Mutations in a minibinder against segregation and condensation protein B

Target, segregation and condensation protein B: MSGPVPYARRLLEALLFAADSPVSMRELAKHLPDGTDLEAHLAALAADYAERGIQLVRSGDSWSFVTAPDLAAALAAEAGERKLSRAAMETLAIIAYHQPITRAEIEDLRGVQLSGGTLDLLFAQGWIATRGRRETPGRPVLWGTTDEFLRAFSLERLSDLPSPEDLKAAGLLQPQAAPETAPAGEE

Starting binder: MKKFLTKKEYKEMMKYMLGFALLYIEDGAEAVEEAIEELKKKGIVSSSIYLYMKAEYQEFLNDEDDDE

Predicted structure:
């Protein structure tokens, strides 16, 4: 079944291998004669790499080689990196976006009780700290993120975090037409 | 090329993972999946970050949670 690989496909492979960053379809096309079916060649090339240690991927109008994610995860695990559990990730996110916040308020947002070790883990990482106490009965401790958290997530400031509202705008949720505002005058 | 996420790219990915965790709590898995695909489609995240972000999100979904 194998025949010679077309020159165009071999050229695209070499261009993508040599590139430092994703290469646009327009840029790839510059290297090939008009009328070349660039999409077909790239799709075939991606199929050739589908089960290899590197994979050819498309994002928008650009293509690049990347390490297969299952291999990259395995290599990260060999380096001994600690991975946040789902509970810890959700808790950290709630603190980051809703600070200052109490344990009870975190539990309300998650809909489950927080395990005793989750806050301790985040505190031990240096990512959260106490921010005083709320002036309500019981005076529960308030939590917030630290400067170490900002450094760990490459944030200049907390407002640089992509909010759920921003992500919904990116996630294909169309703005609902606002209801027409009724004139003030309910009285 | 031997491309892994750089330290900078990893931190950028993890920044989005925090937002996804909260979005998941508020609007569920489908909203996060749509957000990931739209970030890729609009070129807001690189192809490398997108690929790793999907893998990271799948591990998040499969992780044992308090809800077990």
């Amino acid at each position: 079944m194998s025949g010679p690989v077309p020159y165009a496909r071999r050229l695209l492979e070499a261009l993508l291998f040599a590139a430092d960053s994703p290469v646009s379809m327009r840029e790839l096309a510059k290297h090939l004669p008009d009328g070349t079916d660039l999409e077909a060649h790239l799709a075939a090339l991606a199929a050739d790499y589908a089960e290899r240690g590197i994979q050819l991927v498309r994002s928008g109008d650009s293509w690049s080689f990347v390490t297969a994610p299952d291999l990259a995860a395995a290599l990260a695990a060999e380096a001994g990196e600690r991975k946040l559990s789902r509970a810890a990730m959700e808790t950290l996110a709630i603190i980051a976006y809703h600070q200052p916040i109490t344990r009870a308020e975190i539990e309300d947002l998650r809909g489950v009780q927080l395990s005793g070790g989750t806050l301790d883990l985040l505190f031990a990482q240096g990512w959260i700290a106490t921010r005083g106490r709320r002036e309500t009965p019981g005076r529960p401790v308030l939590w917030g993120t630290t400067d170490e958290f900002l450094r760990a997530f490459s944030l200049e400031r907390l407002s640089d975090l992509p909010s759920p509202e921003d992500l919904k705008a990116a996630g294909l949720l169309q703005p609902q037409a606002a209801p027409e505002t009724a004139p003030a005058g309910e009285e | 090329m031997k491309k892994f996420l750089t330290k900078k790219e990893y931190k950028e990915m993890m920044k989005y993972m925090l937002g996804f965790a909260l979005l998941y709590i508020e609007d569920g898995a489908e909203a996060v999946e749509e957000a990931i695909e739209e970030l890729k489609k609009k070129g807001i995240v690189s192809s490398s970050i997108y690929l790793y972000m999907k893998a990271e999100y799948q591990e998040f979904l499969n992780d044992e949670d308090d809800d077990e």

Nothing here rests on binding measurements; every structure and effect is a prediction.

Step 1. With F4M/L22H/S48V, the binder was predicted to bind about as well as the starting design, which remained the template (the best design so far). In binder helix 1, H22 kept the leucine's contacts with target Y97 and P164 and formed a hydrogen bond to target H98. M4, in the N-terminal loop, reached target A72 as well as T67, while V48 in helix 3 only grazed the target.

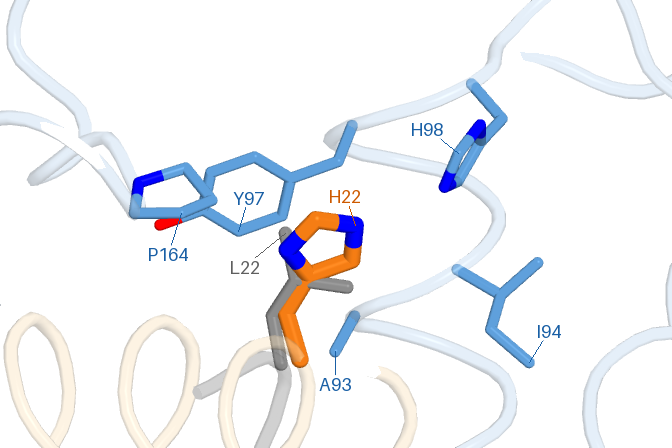
L22H beside target Y97, H98 and P164, with the old side chain gray, the new one orange and target residues blue. Throughout, dashed lines are the polar contacts of just the one model drawn; a bond that most other predictions lack is treated as absent in the text.

Step 2. The F4H/F20N/L23V variant was built from the template and modelled as the weaker binder. H4 added a hydrogen bond to target T67, but in helix 1, N20 kept little of the phenylalanine's contact with target L167, and V23 traded target P164 for L167. Less nonpolar cover over this patch may have been the cost, and the variant was dropped.

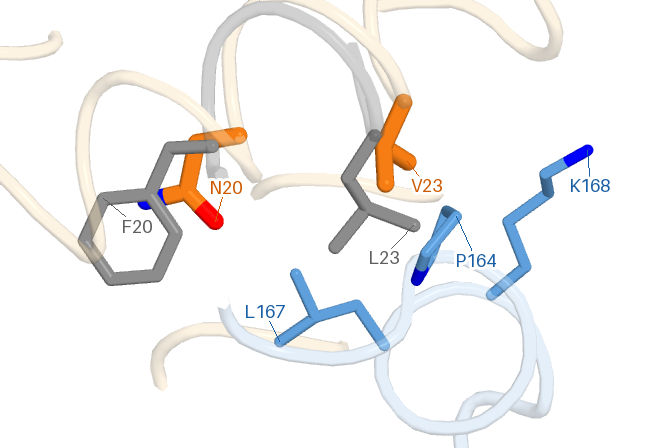
L23V and F20N with target P164, L167 and K168.

Step 3. The predicted outcome of F4P/L22Y was a loss of binding, so the template stayed. Y22 kept the leucine's target neighbours and hydrogen-bonded to target H98. P4, however, gave up the contact with target T67, binder K3 lost its backbone hydrogen bond to that residue, and the binder shifted. Either the constrained proline or the bulky tyrosine could have been responsible.

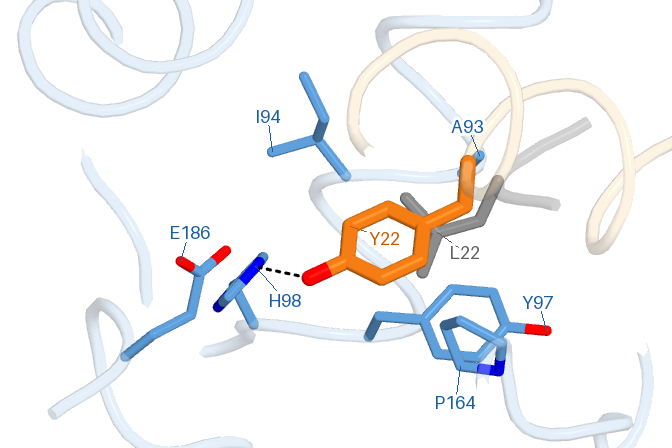
L22Y among target I94, Y97, H98 and P164.

Step 4. Judging by the prediction, K11L/A21W was a large loss for binding, and it was discarded. In helix 1, L11 still lay against target A152 and S154 but could not replace the lysine's hydrogen bond to the backbone of target R151. W21 touched target M89 and A93, where alanine had touched M89 and E90, and binder L18 lost its contact with M89. The large ring may have crowded the helix.

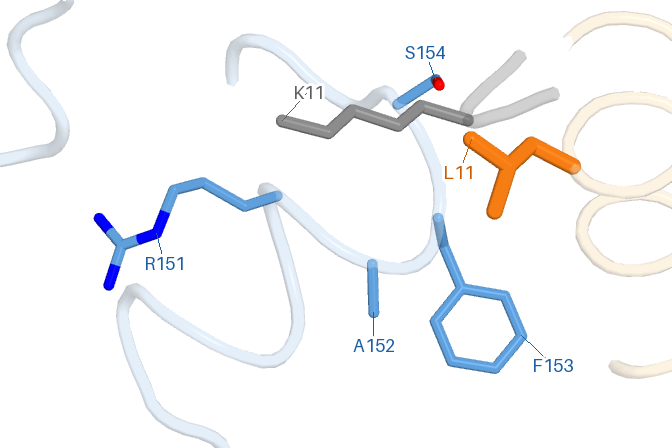
K11L with target R151, A152, F153 and S154.

Step 5. As for K15M/L22M, the binder ended up with better predicted binding and became the template. Both mutations lay in helix 1. M15 kept the contacts with target L155 and P162 without bringing a charge to these nonpolar residues. M22 added target I94 to the leucine's Y97, H98 and P164, perhaps because an unbranched, flexible chain fitted more closely. Binder D67 also gained a hydrogen bond to target S115. Neither mutation was tested alone.

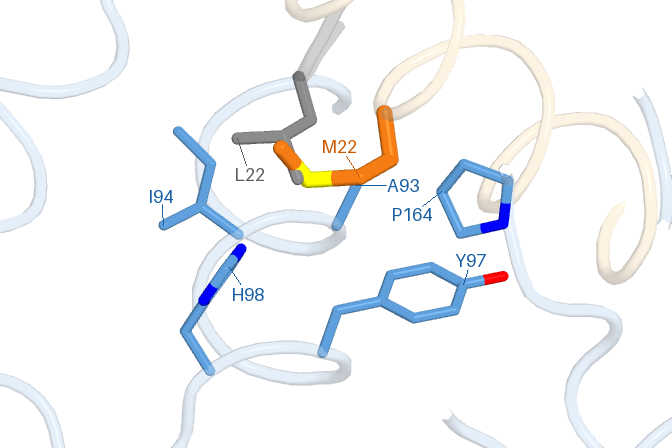
L22M among target I94, Y97, H98 and P164.

Step 6. Made from the new template, F20L/K42N was computed to be neither stronger nor weaker, and was not kept. L20 met target L167 as phenylalanine had, suggesting that no ring was needed there. In helix 2, N42 retained target G171 but let go of A170, while binder L39 gained contacts with target L167 and A170.

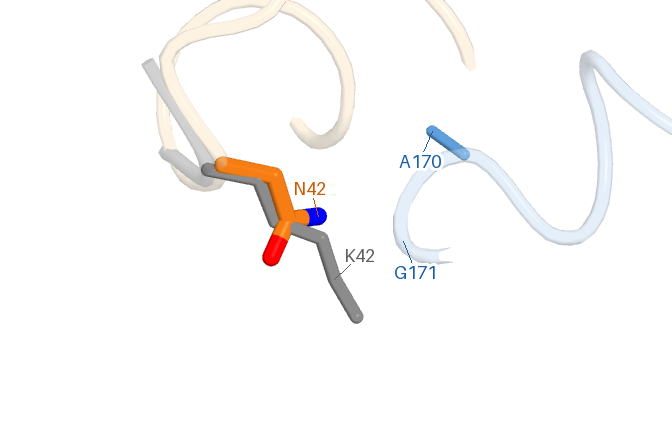
K42N near target A170 and G171, with the old binder laid onto the new pose.

Step 7. The outcome of K8Q/D66I was no real change in predicted binding. Q8 in helix 1 formed a hydrogen bond to target S154, where lysine had made no lasting contact. In the binder's tail, D66 had only skimmed target R86 and R110, whereas I66 bonded to R110 through its backbone. The added bonds brought no evident benefit, and the template stood.

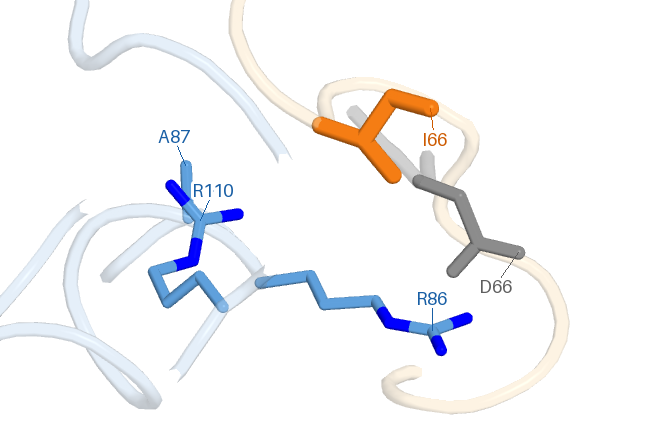
D66I with target R86, A87 and R110.

Step 8. On the computed evidence, K11Y/L23E was a severe loss for binding, and it was rejected. The variant could not be placed reliably on the target, so its contacts were unknown. In the template, K11 had hydrogen-bonded to the backbone of target R151, and L23 had rested against target P164 and K168. Removing the lysine, putting a charge beside that proline, or both, could have undone the fit of helix 1.

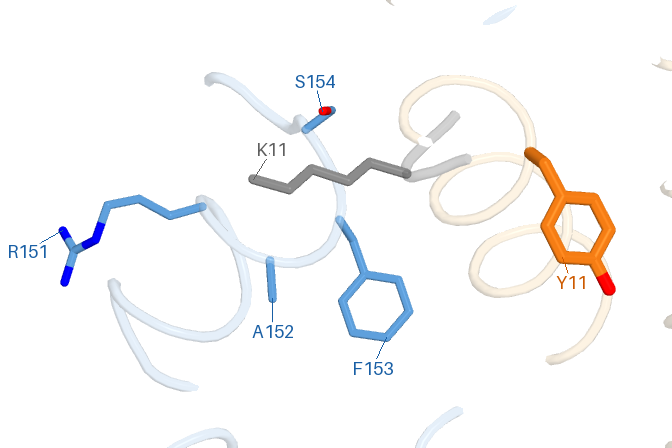
K11Y near target R151, A152, F153 and S154, with the variant laid onto the earlier design's pose.

Step 9. With L51Q/K54R, the binder was expected to bind about as well as before, and the template was unchanged. Neither helix 3 position held a consistent contact with the target in the template or the variant, which probably explained the tolerance. Binder D67 lost its hydrogen bond to target S115 at no apparent cost.

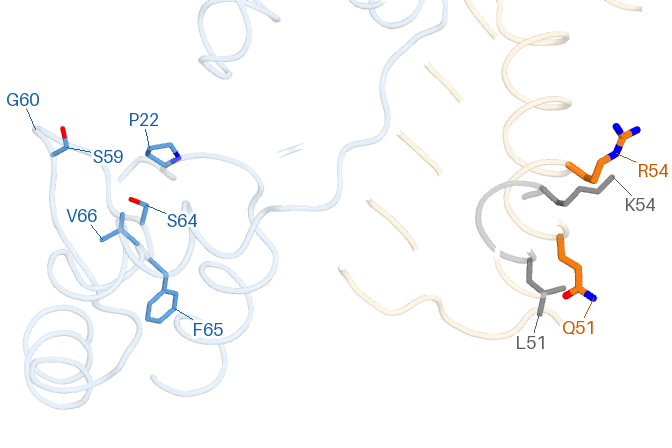
L51Q and K54R with target S59, S64, F65 and V66.

Step 10. The K8Q/E12I/E38L variant was predicted to be a stronger binder than the template and replaced it. Q8 again hydrogen-bonded to target S154, and I12 in helix 1 brushed the same residue, where glutamate had had no regular partner. In helix 2, L38 kept the contact with target A170, whose methyl group may have suited leucine better than an acid. Binder M15 also reached target F153, and binder S47 bonded to the backbone of target R58. K8Q had brought no gain alongside D66I, hinting that the other mutations mattered, but none was isolated.

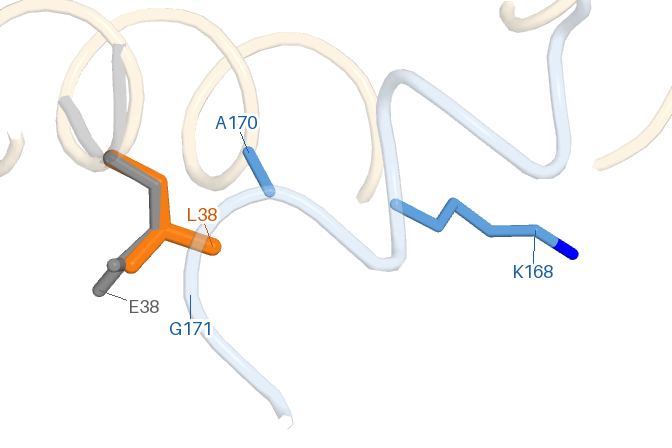
E38L near target K168, A170 and G171, with the old binder laid onto the new pose.

Step 11. The modelled result of L39W/S47A was weaker binding than the new template, and it was set aside. W39 in helix 2 engaged more than leucine had, touching target L167 and L173 and bonding to the L167 backbone, but binder Y16 lost its own contact with L167. In helix 3, A47 lost both the side-chain and the backbone hydrogen bonding of serine to target R58. Those lost bonds or crowding by tryptophan could have explained the decline.

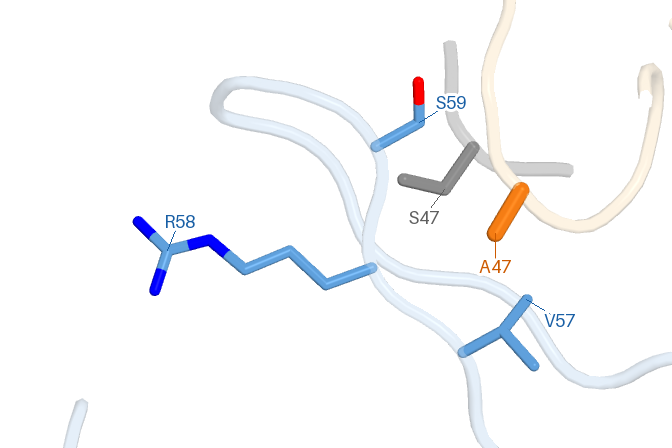
S47A with target V57, R58 and S59.

Step 12. As modelled, K3Q/M14I was a loss for binding and was not carried forward. K3 had hydrogen-bonded through its backbone to target T67; Q3 only grazed target A72, and binder F4 also came off T67. In helix 1, I14 kept target F153 but no longer reached M89. A looser loop and the shorter, branched side chain were both plausible causes.

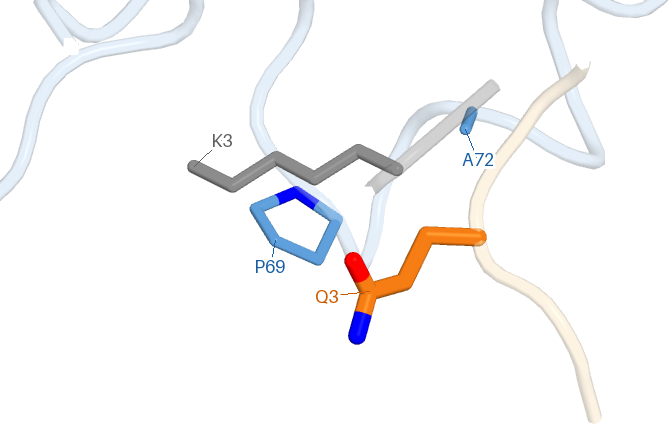
K3Q near target P69 and A72, with the old binder laid onto the new pose.

Step 13. As for D27E/K42N/Y52H, predicted binding ended up about where it had been, and the template was retained. E27 in helix 1 preserved the salt bridge to target K168 and also lay against that lysine. N42 drew back from target A170. H52 in helix 3 largely lost the tyrosine's contacts with target V66, P69 and A72, along with its bond to the T67 backbone. The contacts did not explain why these losses were tolerated.

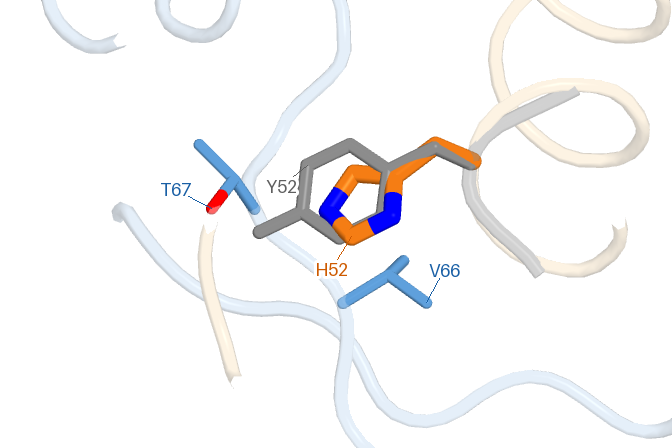
Y52H near target V66 and T67, with the old binder laid onto the new pose.

Step 14. Built from the same template, F4P/K42N was predicted to bind neither more nor less strongly, and was not adopted. P4 lost the phenylalanine's contacts with target T67, A72 and L75, binder K3 lost its bonds to T67, and N42 only skimmed target A170 and G171. The N-terminal loop's hold therefore seemed dispensable here. That cast some suspicion on M14I in step 12 and, allowing for the different template, on L22Y in step 3.

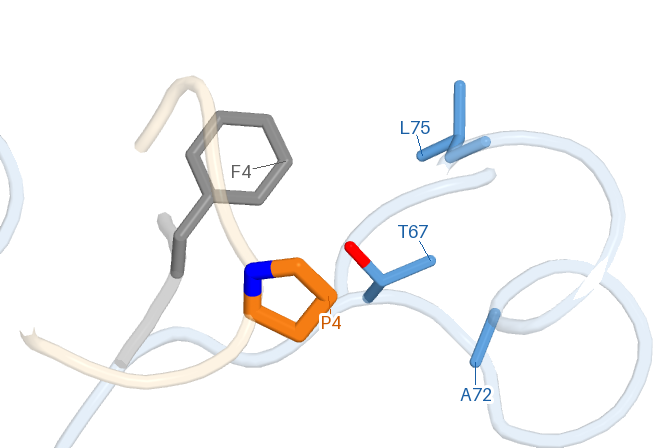
F4P with target T67, A72 and L75.

Step 15. The outcome of K3E/M17I/F20M was a loss of computed binding, and the template stayed. E3 lacked the lysine's backbone bonds to target T67. In helix 1, I17 still met target M89 and M20 still met target L167, although binder A21 lost target E90; in helix 3, A55 lost target P69. Since step 14 had tolerated losing the T67 bonds, a subtly altered fit of the helices was possible, but the contacts singled out no cause.

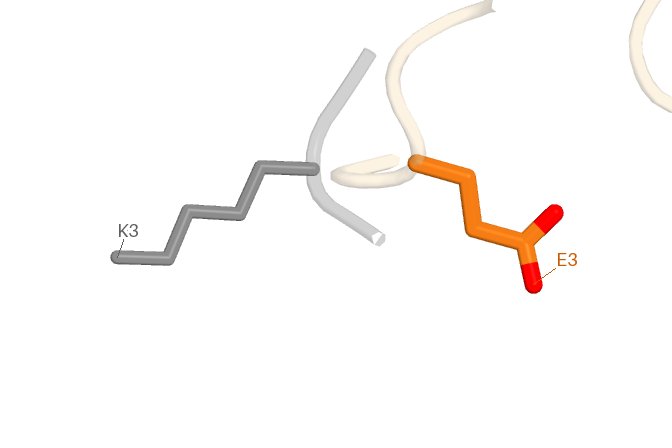
K3E with the old binder laid onto the new pose and no target residue close enough to be drawn.

Step 16. Going by the prediction, D27E/E59D/D66I made no real difference to binding and was not kept. E27 again paired with target K168. D59 in helix 3 formed a salt bridge with target K83, which glutamate had hardly reached, and I66 came lightly against target R110 and V112. The new charge pair may have gained little over interacting with water.

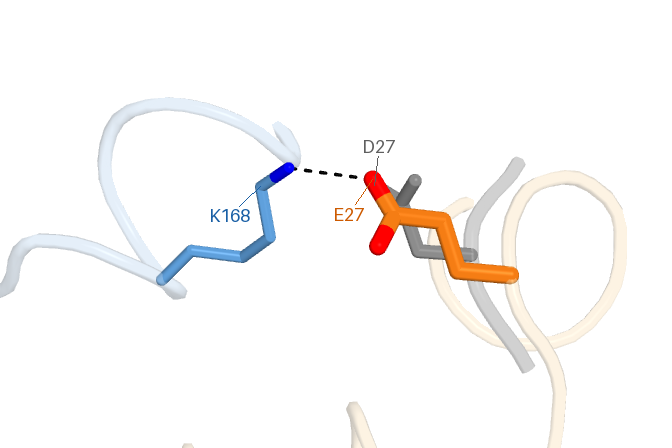
D27E with target K168.

Step 17. With F20L/K42N/E59D, the binder was modelled to bind about as well as the template, which stayed in place. L20 preserved the contact with target L167, N42 loosened that with target A170, and D59 again paired with target K83. Each mutation had already appeared in a neutral variant, and combining them changed little.

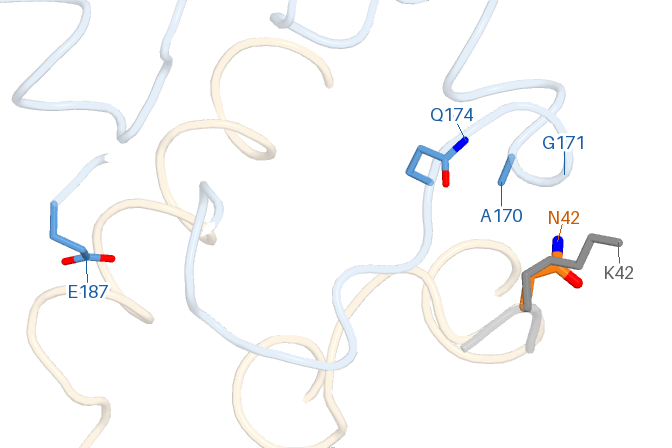
K42N with target A170, G171, Q174 and E187.

Step 18. The A21W/I25Y variant, built from the template, was predicted to be a far weaker binder and was discarded. W21 added target R86 to the alanine's M89 and E90. One turn along helix 1, Y25 hydrogen-bonded to target E90 but lost the isoleucine's contact with target I94. Binder Y24 lost its hold on target R86, and binder F60 came off target E90. As in step 4, added bulk seemed to displace neighbouring contacts, although A21W was never tested alone.

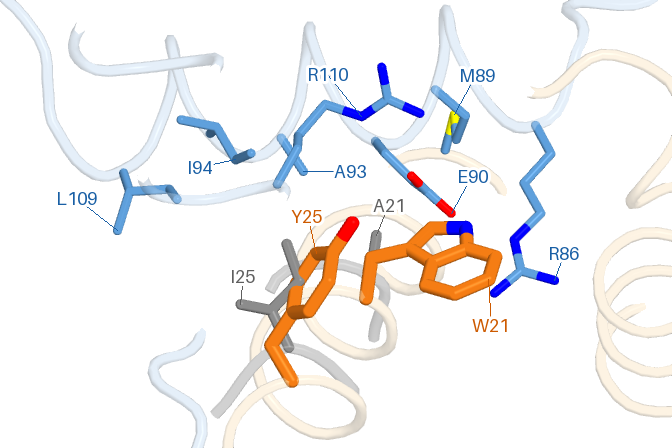
A21W and I25Y among target R86, M89, E90, A93 and I94.

The best design overall came from step 10. It carried K8Q/E12I/K15M/L22M/E38L, had a confidently modelled interface and was predicted to bind better than the starting design.

Final binder: MKKFLTKQEYKIMMMYMLGFAMLYIEDGAEAVEEAIELLKKKGIVSSSIYLYMKAEYQEFLNDEDDDE

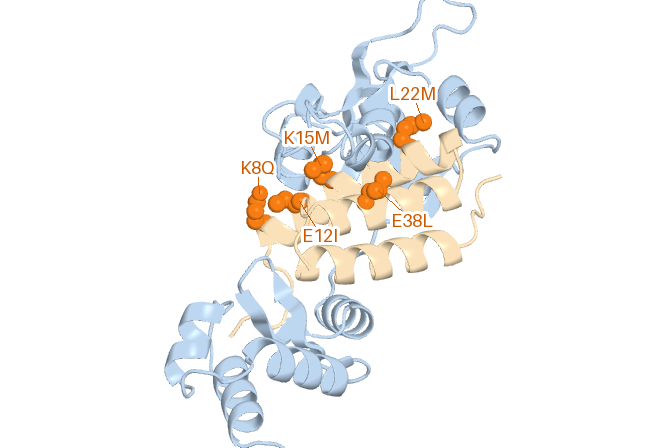
The whole final complex, with the target pale blue, the binder pale orange and side chains that differ from the start as orange spheres.

The predictions favoured a binder that laid a mostly nonpolar face of helix 1 along the target. Binder M14, M17 and L18 covered the patch around target M89 and F153, while Y16, F20 and L23 met target P162, P164 and L167. The improved designs had flexible methionines at binder positions 15 and 22, the first against target F153, L155 and P162 and the second against target I94, Y97 and H98. A further gain came jointly with binder Q8 and I12 near target S154 and binder L38 against target A170. Polar contacts flanked this face: binder K11 with the backbone of target R151, binder Y24 with target R86, and either acid at binder position 27 with target K168.

The predictions also favoured keeping binder position 21 small, position 11 a lysine, and positions 20 and 23 nonpolar and about leucine-sized or larger. Tryptophan at 21 or replacement of K11 featured in all the largest losses. Tyrosine at 22 or 25, isoleucine at 14 or 17, replacement of K3, and L39W/S47A likewise appeared only in variants predicted to be weaker, though no mutation was tested singly. Binder positions 4, 42, 51, 52, 54, 59 and 66 tolerated change, and extra hydrogen bonds or salt bridges at the margins did not reliably improve predicted binding.